# Reading a minibinder interface on SH3 domain-binding glutamic acid-rich-like protein

An exposed phenylalanine, one helical turn from a valine and a glutamate, stands out at this site on the SH3 domain-binding glutamic acid-rich-like protein of teleost fish. A 93-residue minibinder meets the site with its second and third helices.

Target sequence, possibly a single domain: MSVVVYFSSAGGSREVKQQQNEIFQFLDAKKIIYRTLDITQSPDLKDEMRKKVGNPSAIPPQVFNGDKYCGDYQAFFNAVEDGKPEKFFKL

Starting binder: SIVEEIKRLIAEFRERVAEALAEVNRVVSSEEPREVVEELKDEVSELKSEVVIQALKYLVAAKSPEEKRLVKELLNLAKNLRHAKQKVKRLLQ

Structure prediction before any mutation:
């Protein structure tokens, strides 16, 4: 069981950077163990993210737990609004 | 205390959010240069992120029903800013 966050360390919009930071801040605050994959490090990682999501236009952040797709930022924020963001991560 | 901390944040953010929403309404109903509209979009987005970060911090810490209710108030402010940001983004399309 492992939370993985595909993100962009550079070149992303200000909004994408804010969204990524919100997810990281929550994971850190809850002390949830996670890994990151920076799609700016390889075109293969960007393609991998889009293939796993099933959307050739997918943009970061995208979150997985093992083989399970957790969702994008909107899904995370919906879970936050419901007061249960940890459920988004399928822990 | 956590309750007093959240109440102070709500009071500050409520005032700042009201100012931002008023500015969005003014800009949406006027013809402003693209640079002004883009700057407003960024300001609203940054304020929303500020509110969300604080809401997440206290969502993790909140234990009592009162603390949880106050966190929900912060999240409602963030929701209002998200909707306002969407209005501004439509002007840029």
């Amino acid at each position: 069981m492992s939370v993985v966050v595909y993100f962009s360390s550079a070149g992303g919009s200000r909004e994408v950077k804010q969204q990524q930071n919100e997810i990281f801040q929550f994971l850190d605050a809850k002390k949830i163990i996670y890994r990151t994959l920076d799609i700016t490090q390889s075109p293969d990682l960007k393609d991998e993210m889009r293939k796993k999501v099933g959307n050739p236009s997918a943009i970061p952040p995208q979150v997985f737990n093992g083989d399970k797709y957790c969702g994008d930022y909107q899904a995370f924020f919906n879970a936050v609004e419901d007061g249960k963001p940890e459920k988004f991560f399928k822990l | 205390s956590i309750v007093e901390e959240i109440k102070r944040l709500i009071a500050e953010f409520r005032e700042r959010v009201a100012e931002a929403l008023a500015e969005v309404n003014r800009v949406v109903s006027s013809e402003e240069p693209r640079e002004v509209v883009e700057e407003l979009k960024d300001e609203v987005s940054e304020l929303k992120s500020e509110v969300v970060i604080q809401a997440l911090k206290y969502l993790v810490a909140a234990k009592s029903p009162e603390e949880k209710r106050l966190v929900k108030e912060l999240l409602n402010l963030a929701k209002n800013l998200r909707h306002a940001k969407q209005k501004v983004k439509r002007l840029l399309q």

All structures and binding effects here are computed predictions, not measurements. Each design adds one mutation to the template, meaning the best design so far.

## 1. p.Asn76Asp

The model predicts unaltered binding for p.Asn76Asp. Neither side chain steadily contacts the target from this helix 3 position. Binder Lys48 loses its salt bridge to target Glu22 at no evident cost. The starting binder remains the template.

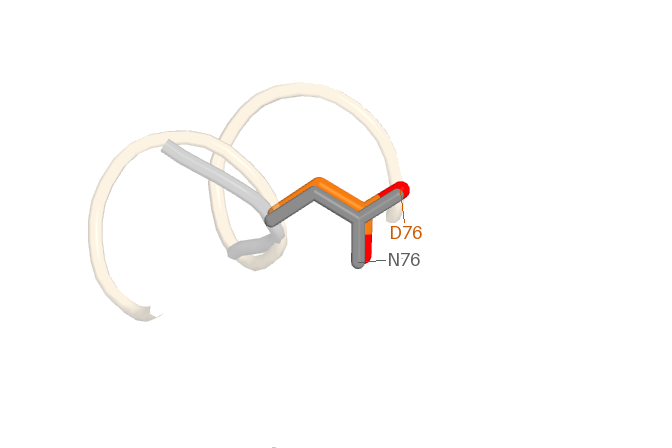
Binder p.Asn76Asp, old side chain gray and new orange; target residues, blue in close-ups, are too distant to appear. These views use one predicted model apiece and draw its polar contacts as dashes; the text counts only contacts that most of the models share.

## 2. p.Lys89Asn

Predicted affinity is retained with p.Lys89Asn, and the template stays. The helix 3 salt bridge to target Glu15 disappears, as do the links from binder Ser45 and Lys48 to target Gln18 and Glu22. These polar contacts seem dispensable, perhaps because water competes for them.

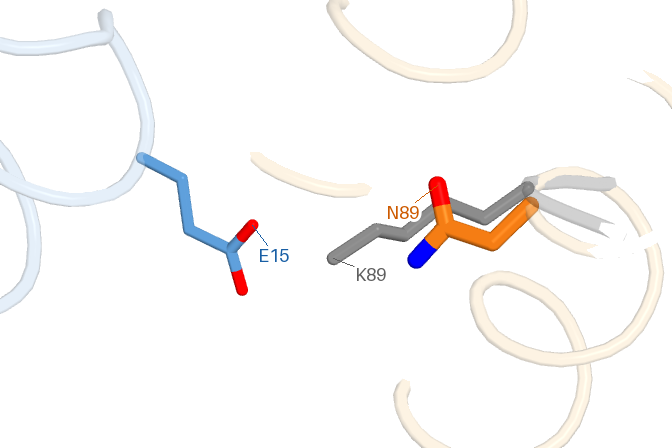
Binder p.Lys89Asn with target Glu15.

## 3. p.Glu46His

For this binder, p.Glu46His is modelled as binding-neutral and is not kept. This helix 2 position trades a salt bridge with target Arg14 for a glancing touch on Gln18. New packing of binder Lys85 against target Glu15 may compensate.

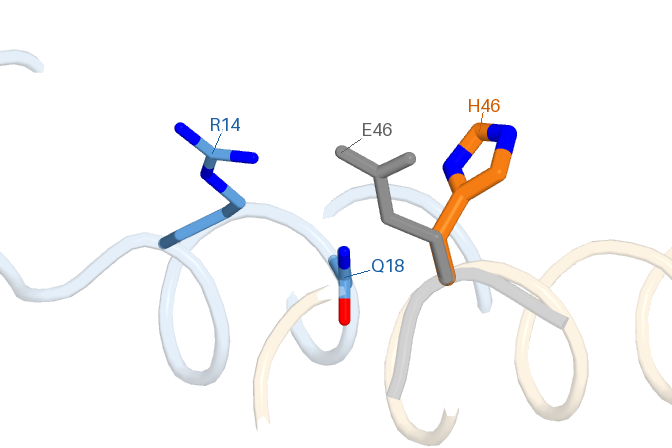
Binder p.Glu46His with target Arg14 and Gln18.

## 4. p.Lys48Trp

In the prediction, p.Lys48Trp appears to compromise binding severely, so it is dropped. From helix 2, lysine forms a salt bridge with target Glu22 and a hydrogen bond with Tyr73. The mutant cannot be placed reliably on the target, so crowding by the bulky indole is only a guess.

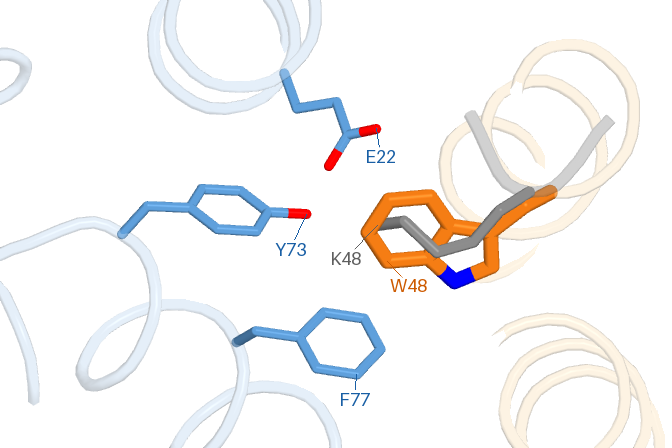
Binder p.Lys48Trp with target Glu22, Tyr73 and Phe77.

## 5. p.Lys41Phe

The model predicts improved binding for p.Lys41Phe, which enters the template. Lysine has no lasting partner at this helix 2 position, while phenylalanine grazes target Glu15. Binder Ser45 and Lys48 lose their links to target Gln18 and Glu22. So light a new contact hardly explains the gain.

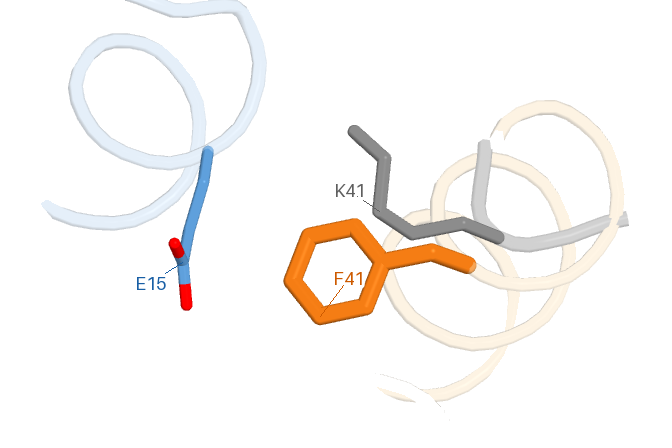
Binder p.Lys41Phe with target Glu15.

## 6. p.Ser49Gln

Predicted affinity falls far below the template's with p.Ser49Gln, so serine stays. On helix 2, it rests against target Gln18 and hydrogen-bonds to Glu22. Glutamine bonds to Gln18 instead, and binder Lys48 leaves target Phe77. A short hydroxyl side chain probably suits the spacing to Glu22 better than a long amide.

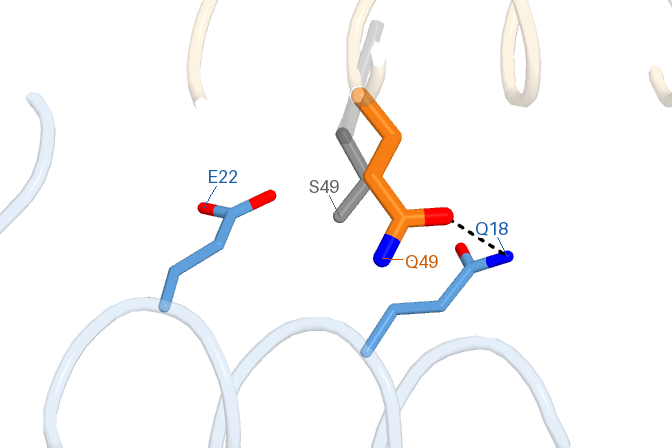
Binder p.Ser49Gln with target Gln18 and Glu22.

## 7. p.Arg82Leu

For this binder, p.Arg82Leu is computed to be neutral, leaving the template unchanged. The helix 3 arginine lies against target Phe77, hydrogen-bonds to Asn78 and pairs with Glu81. Leucine keeps only Phe77. New polar contacts, including a salt bridge from binder Lys79 to target Glu81, may offset the loss.

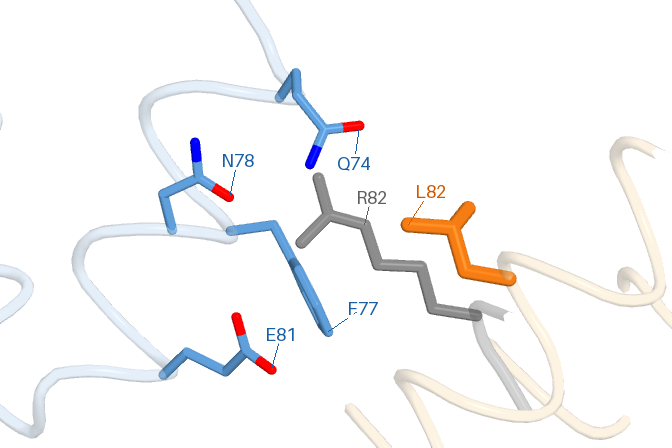
Binder p.Arg82Leu with target Gln74, Phe77, Asn78 and Glu81.

## 8. p.Leu56Ile

As modelled, p.Leu56Ile appears neutral and is not adopted. From helix 2, leucine touches target Glu22, Phe26, Phe76 and Val80, and isoleucine keeps all but Val80. This largely hydrophobic patch seems to tolerate different branching at the same size.

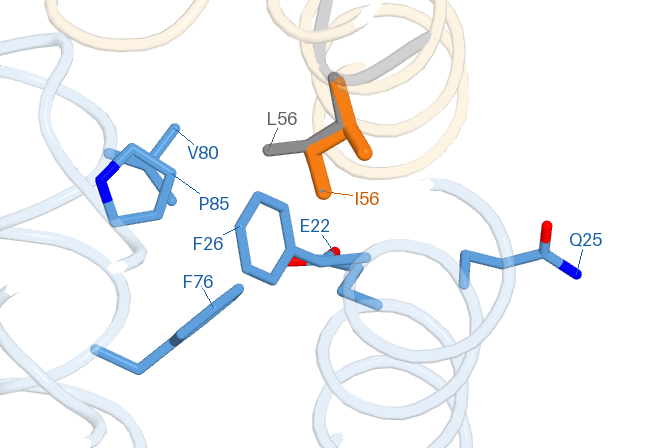
Binder p.Leu56Ile with target residues including Glu22, Phe26, Phe76 and Val80.

## 9. p.Ile53Phe

The model predicts greatly impaired binding for p.Ile53Phe, which is discarded. The helix 2 isoleucine spans target Glu22 and Gln25. Phenylalanine engages only Gln25, adding a backbone hydrogen bond, while binder Ala78 loses target Phe77. The larger ring may shift how both helices sit.

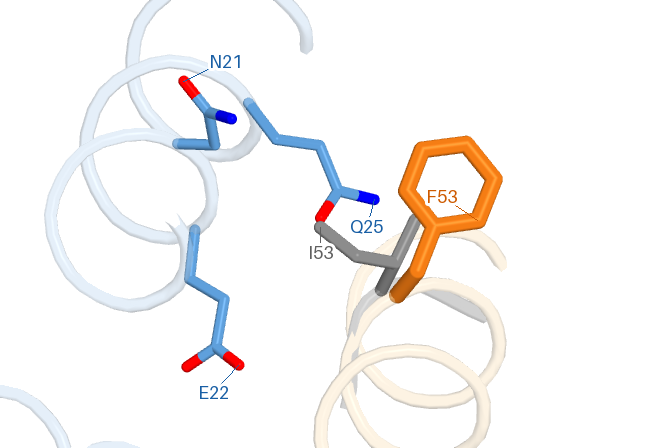
Binder p.Ile53Phe with target Asn21, Glu22 and Gln25.

## 10. p.Asp42Trp

Computed affinity is diminished with p.Asp42Trp, so the template holds. The helix 2 aspartate forms a salt bridge with target Arg14. Tryptophan lies against Arg14 and Glu15, and binder Ile53 loses its packing. The added surface apparently cannot repay those losses.

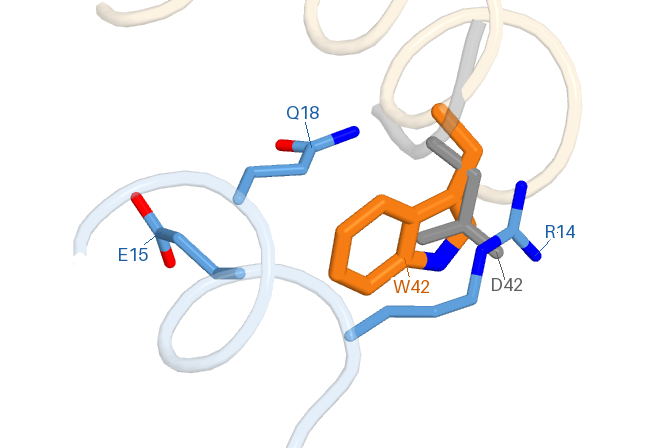
Binder p.Asp42Trp with target Arg14, Glu15 and Gln18.

## 11. p.Arg82Phe

For this binder, p.Arg82Phe is predicted to help binding, and it joins Phe41 in the template. Arginine's polar links to target Asn78 and Glu81 give way to a ring nestled against Gln74 and Phe77. Binder Lys48 swaps its contact with target Phe77 for the Glu22 salt bridge. Packing a ring with little flexibility to lose plausibly contributes.

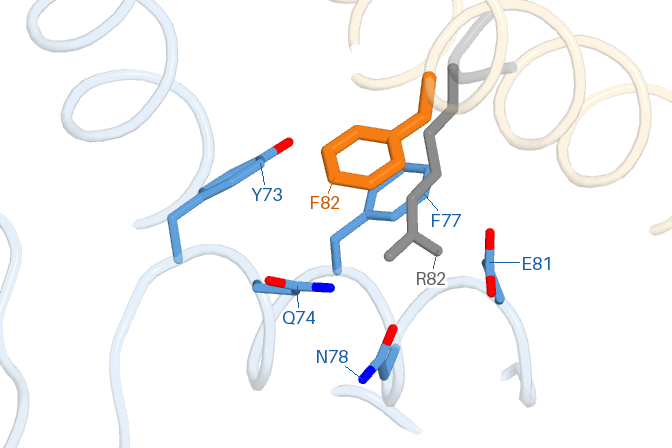
Binder p.Arg82Phe with target Tyr73, Gln74, Phe77, Asn78 and Glu81.

## 12. p.Leu75Ala

In the prediction, p.Leu75Ala appears neutral and is not carried forward. The helix 3 leucine leans on target Val80, whereas alanine just brushes Val80 and Glu81. Bulk here seems to add little, perhaps because binder Leu56 also covers Val80.

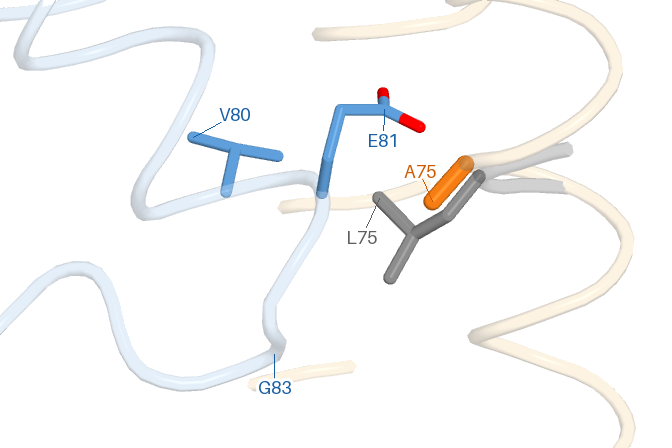
Binder p.Leu75Ala with target Val80, Glu81 and Gly83.

## 13. p.Ser49Asp

The model predicts sharply impaired binding for p.Ser49Asp, and serine stays. Aspartate still touches target Gln18, but replaces the hydrogen bond to Glu22 with a nearby like charge. Binder Ile53 and Leu56 also lose packing. Repulsion probably contributes, although neutral glutamine fares badly too, pointing to serine's size and hydrogen bond.

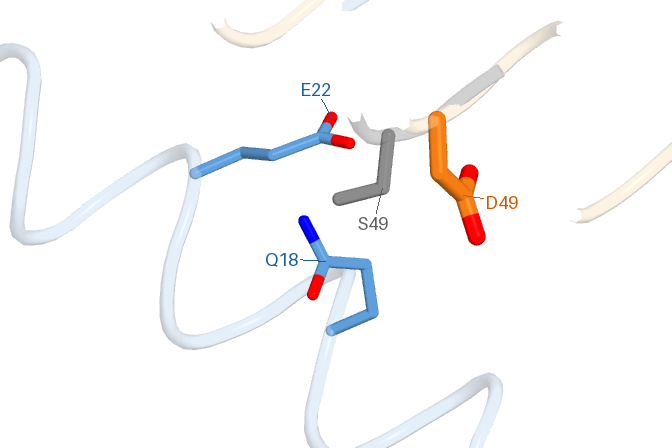
Binder p.Ser49Asp with target Gln18 and Glu22.

## 14. p.Lys48Arg

Expected affinity drops with p.Lys48Arg, which is not kept. Arginine preserves the hydrogen bond to target Tyr73 but not the Glu22 salt bridge. Earlier designs lose that bridge harmlessly, so the cost may come from accommodating a larger group, as suspected for tryptophan. Among several shifts, binder Phe82 comes off target Phe77.

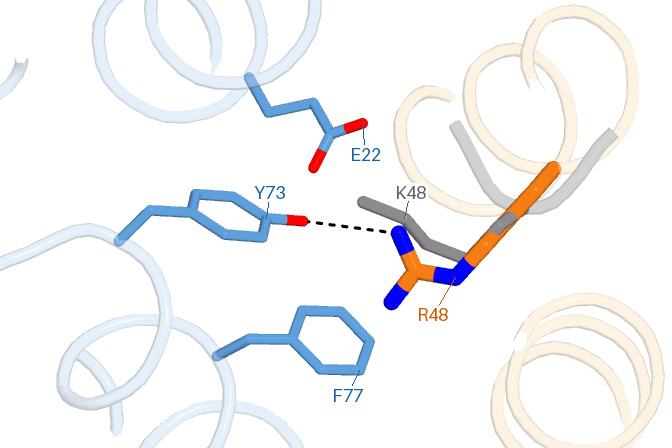
Binder p.Lys48Arg with target Glu22, Tyr73 and Phe77.

## 15. p.Phe82Lys

For this binder, p.Phe82Lys is modelled as binding-neutral, so phenylalanine remains. Lysine gives up target Gln74, keeps Phe77 and pairs with Glu81. Its hydrocarbon stem and charged tip seem to suit these neighbours, though other contacts rearrange too.

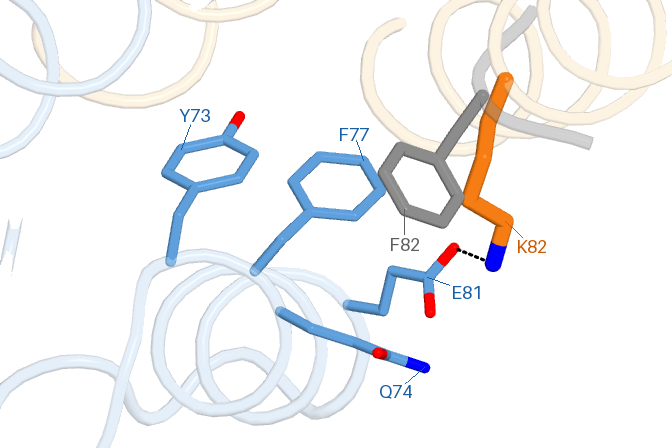
Binder p.Phe82Lys with target Tyr73, Gln74, Phe77 and Glu81.

## 16. p.His83Asp

As computed, p.His83Asp appears to boost binding, and it enters the template. Neither residue holds a stable target contact from this helix 3 position. Some distance away, binder Asp42 gains packing against target Arg14, but the contacts offer no direct explanation.

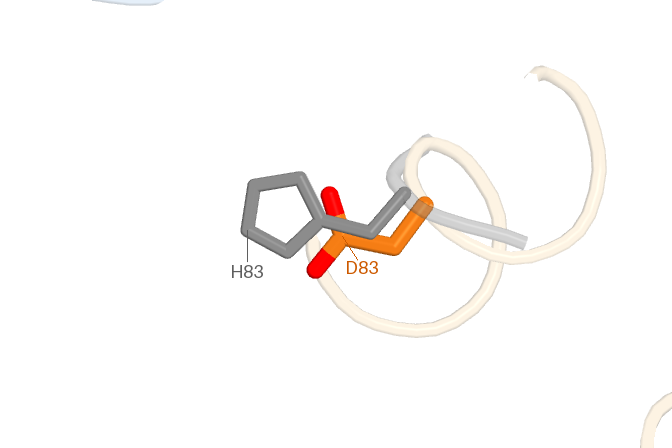
Binder p.His83Asp, with no target residue near enough to draw.

## 17. p.Phe82Leu

The model predicts impaired binding for p.Phe82Leu, which is dropped. Leucine holds target Phe77 but loses Gln74, so it may cover too little of this surface. That agrees with the earlier order, where leucine matches arginine and phenylalanine beats it.

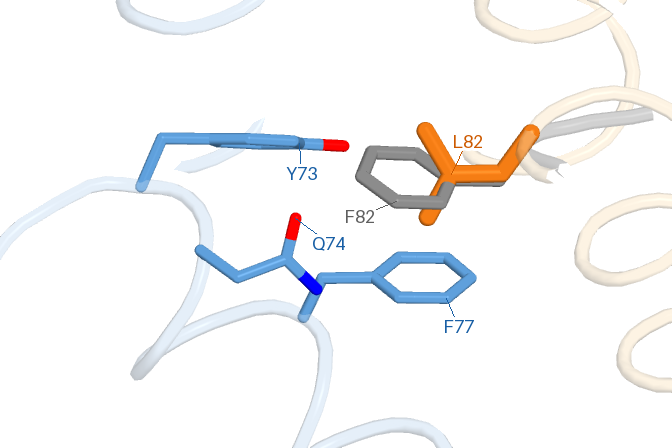
Binder p.Phe82Leu with target Tyr73, Gln74 and Phe77.

## 18. p.Phe82Met

Predicted affinity is retained with p.Phe82Met, and the template stands. Methionine keeps target Phe77 and reaches Tyr73 in place of Gln74. Having a partner beyond Phe77 may separate methionine, lysine and phenylalanine from leucine. Arginine has extra partners too, however, so the explanation is incomplete.

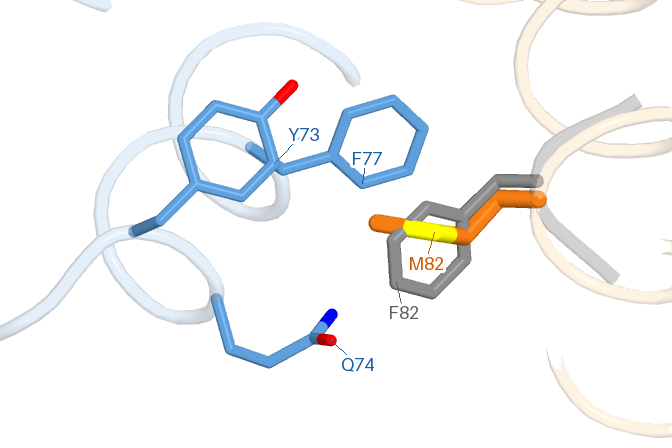
Binder p.Phe82Met with target Tyr73, Gln74 and Phe77.

## What this target wants from a binder

The best design is design 16, combining p.Lys41Phe, p.Arg82Phe and p.His83Asp. It is predicted to bind far better than the start, with a confidently modelled interface.

Final binder: SIVEEIKRLIAEFRERVAEALAEVNRVVSSEEPREVVEELFDEVSELKSEVVIQALKYLVAAKSPEEKRLVKELLNLAKNLFDAKQKVKRLLQ

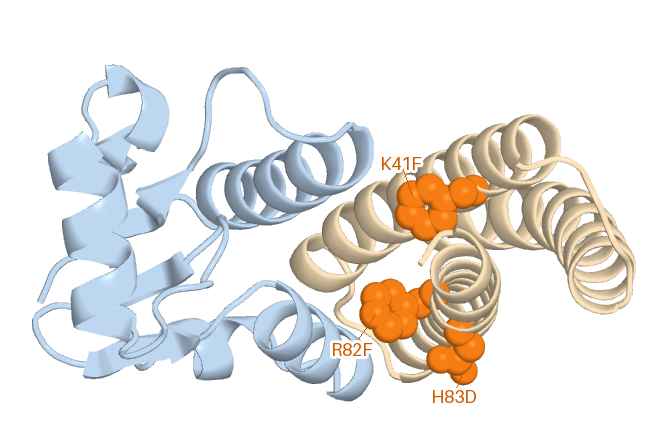
The final complex, with the target pale blue, the binder pale orange and the mutated side chains as orange spheres.

On binder helix 2, the predictions favor a small hydrogen-bonding Ser49 beside target Glu22, a slender Lys48 near Tyr73 and Glu22, and an acidic Asp42 facing Arg14. Binder Leu56 covers the hydrophobic patch of target Phe26, Phe76 and Val80, and isoleucine does about as well. Binder Val52, Leu59 and Val60 add packing but remain untested.

On helix 3, they favor a residue at 82 that rests on target Phe77 and reaches a neighbour: phenylalanine, with methionine or lysine comparable. Binder Phe41, against target Glu15, and Asp83 are also preferred, for less evident reasons. Binder positions 46, 75, 76 and 89 each tolerate the one substitution tried.

The predictions argue against tryptophan at binder position 42, tryptophan or arginine at 48, glutamine or aspartate at 49, phenylalanine at 53, and trimming Phe82 to leucine.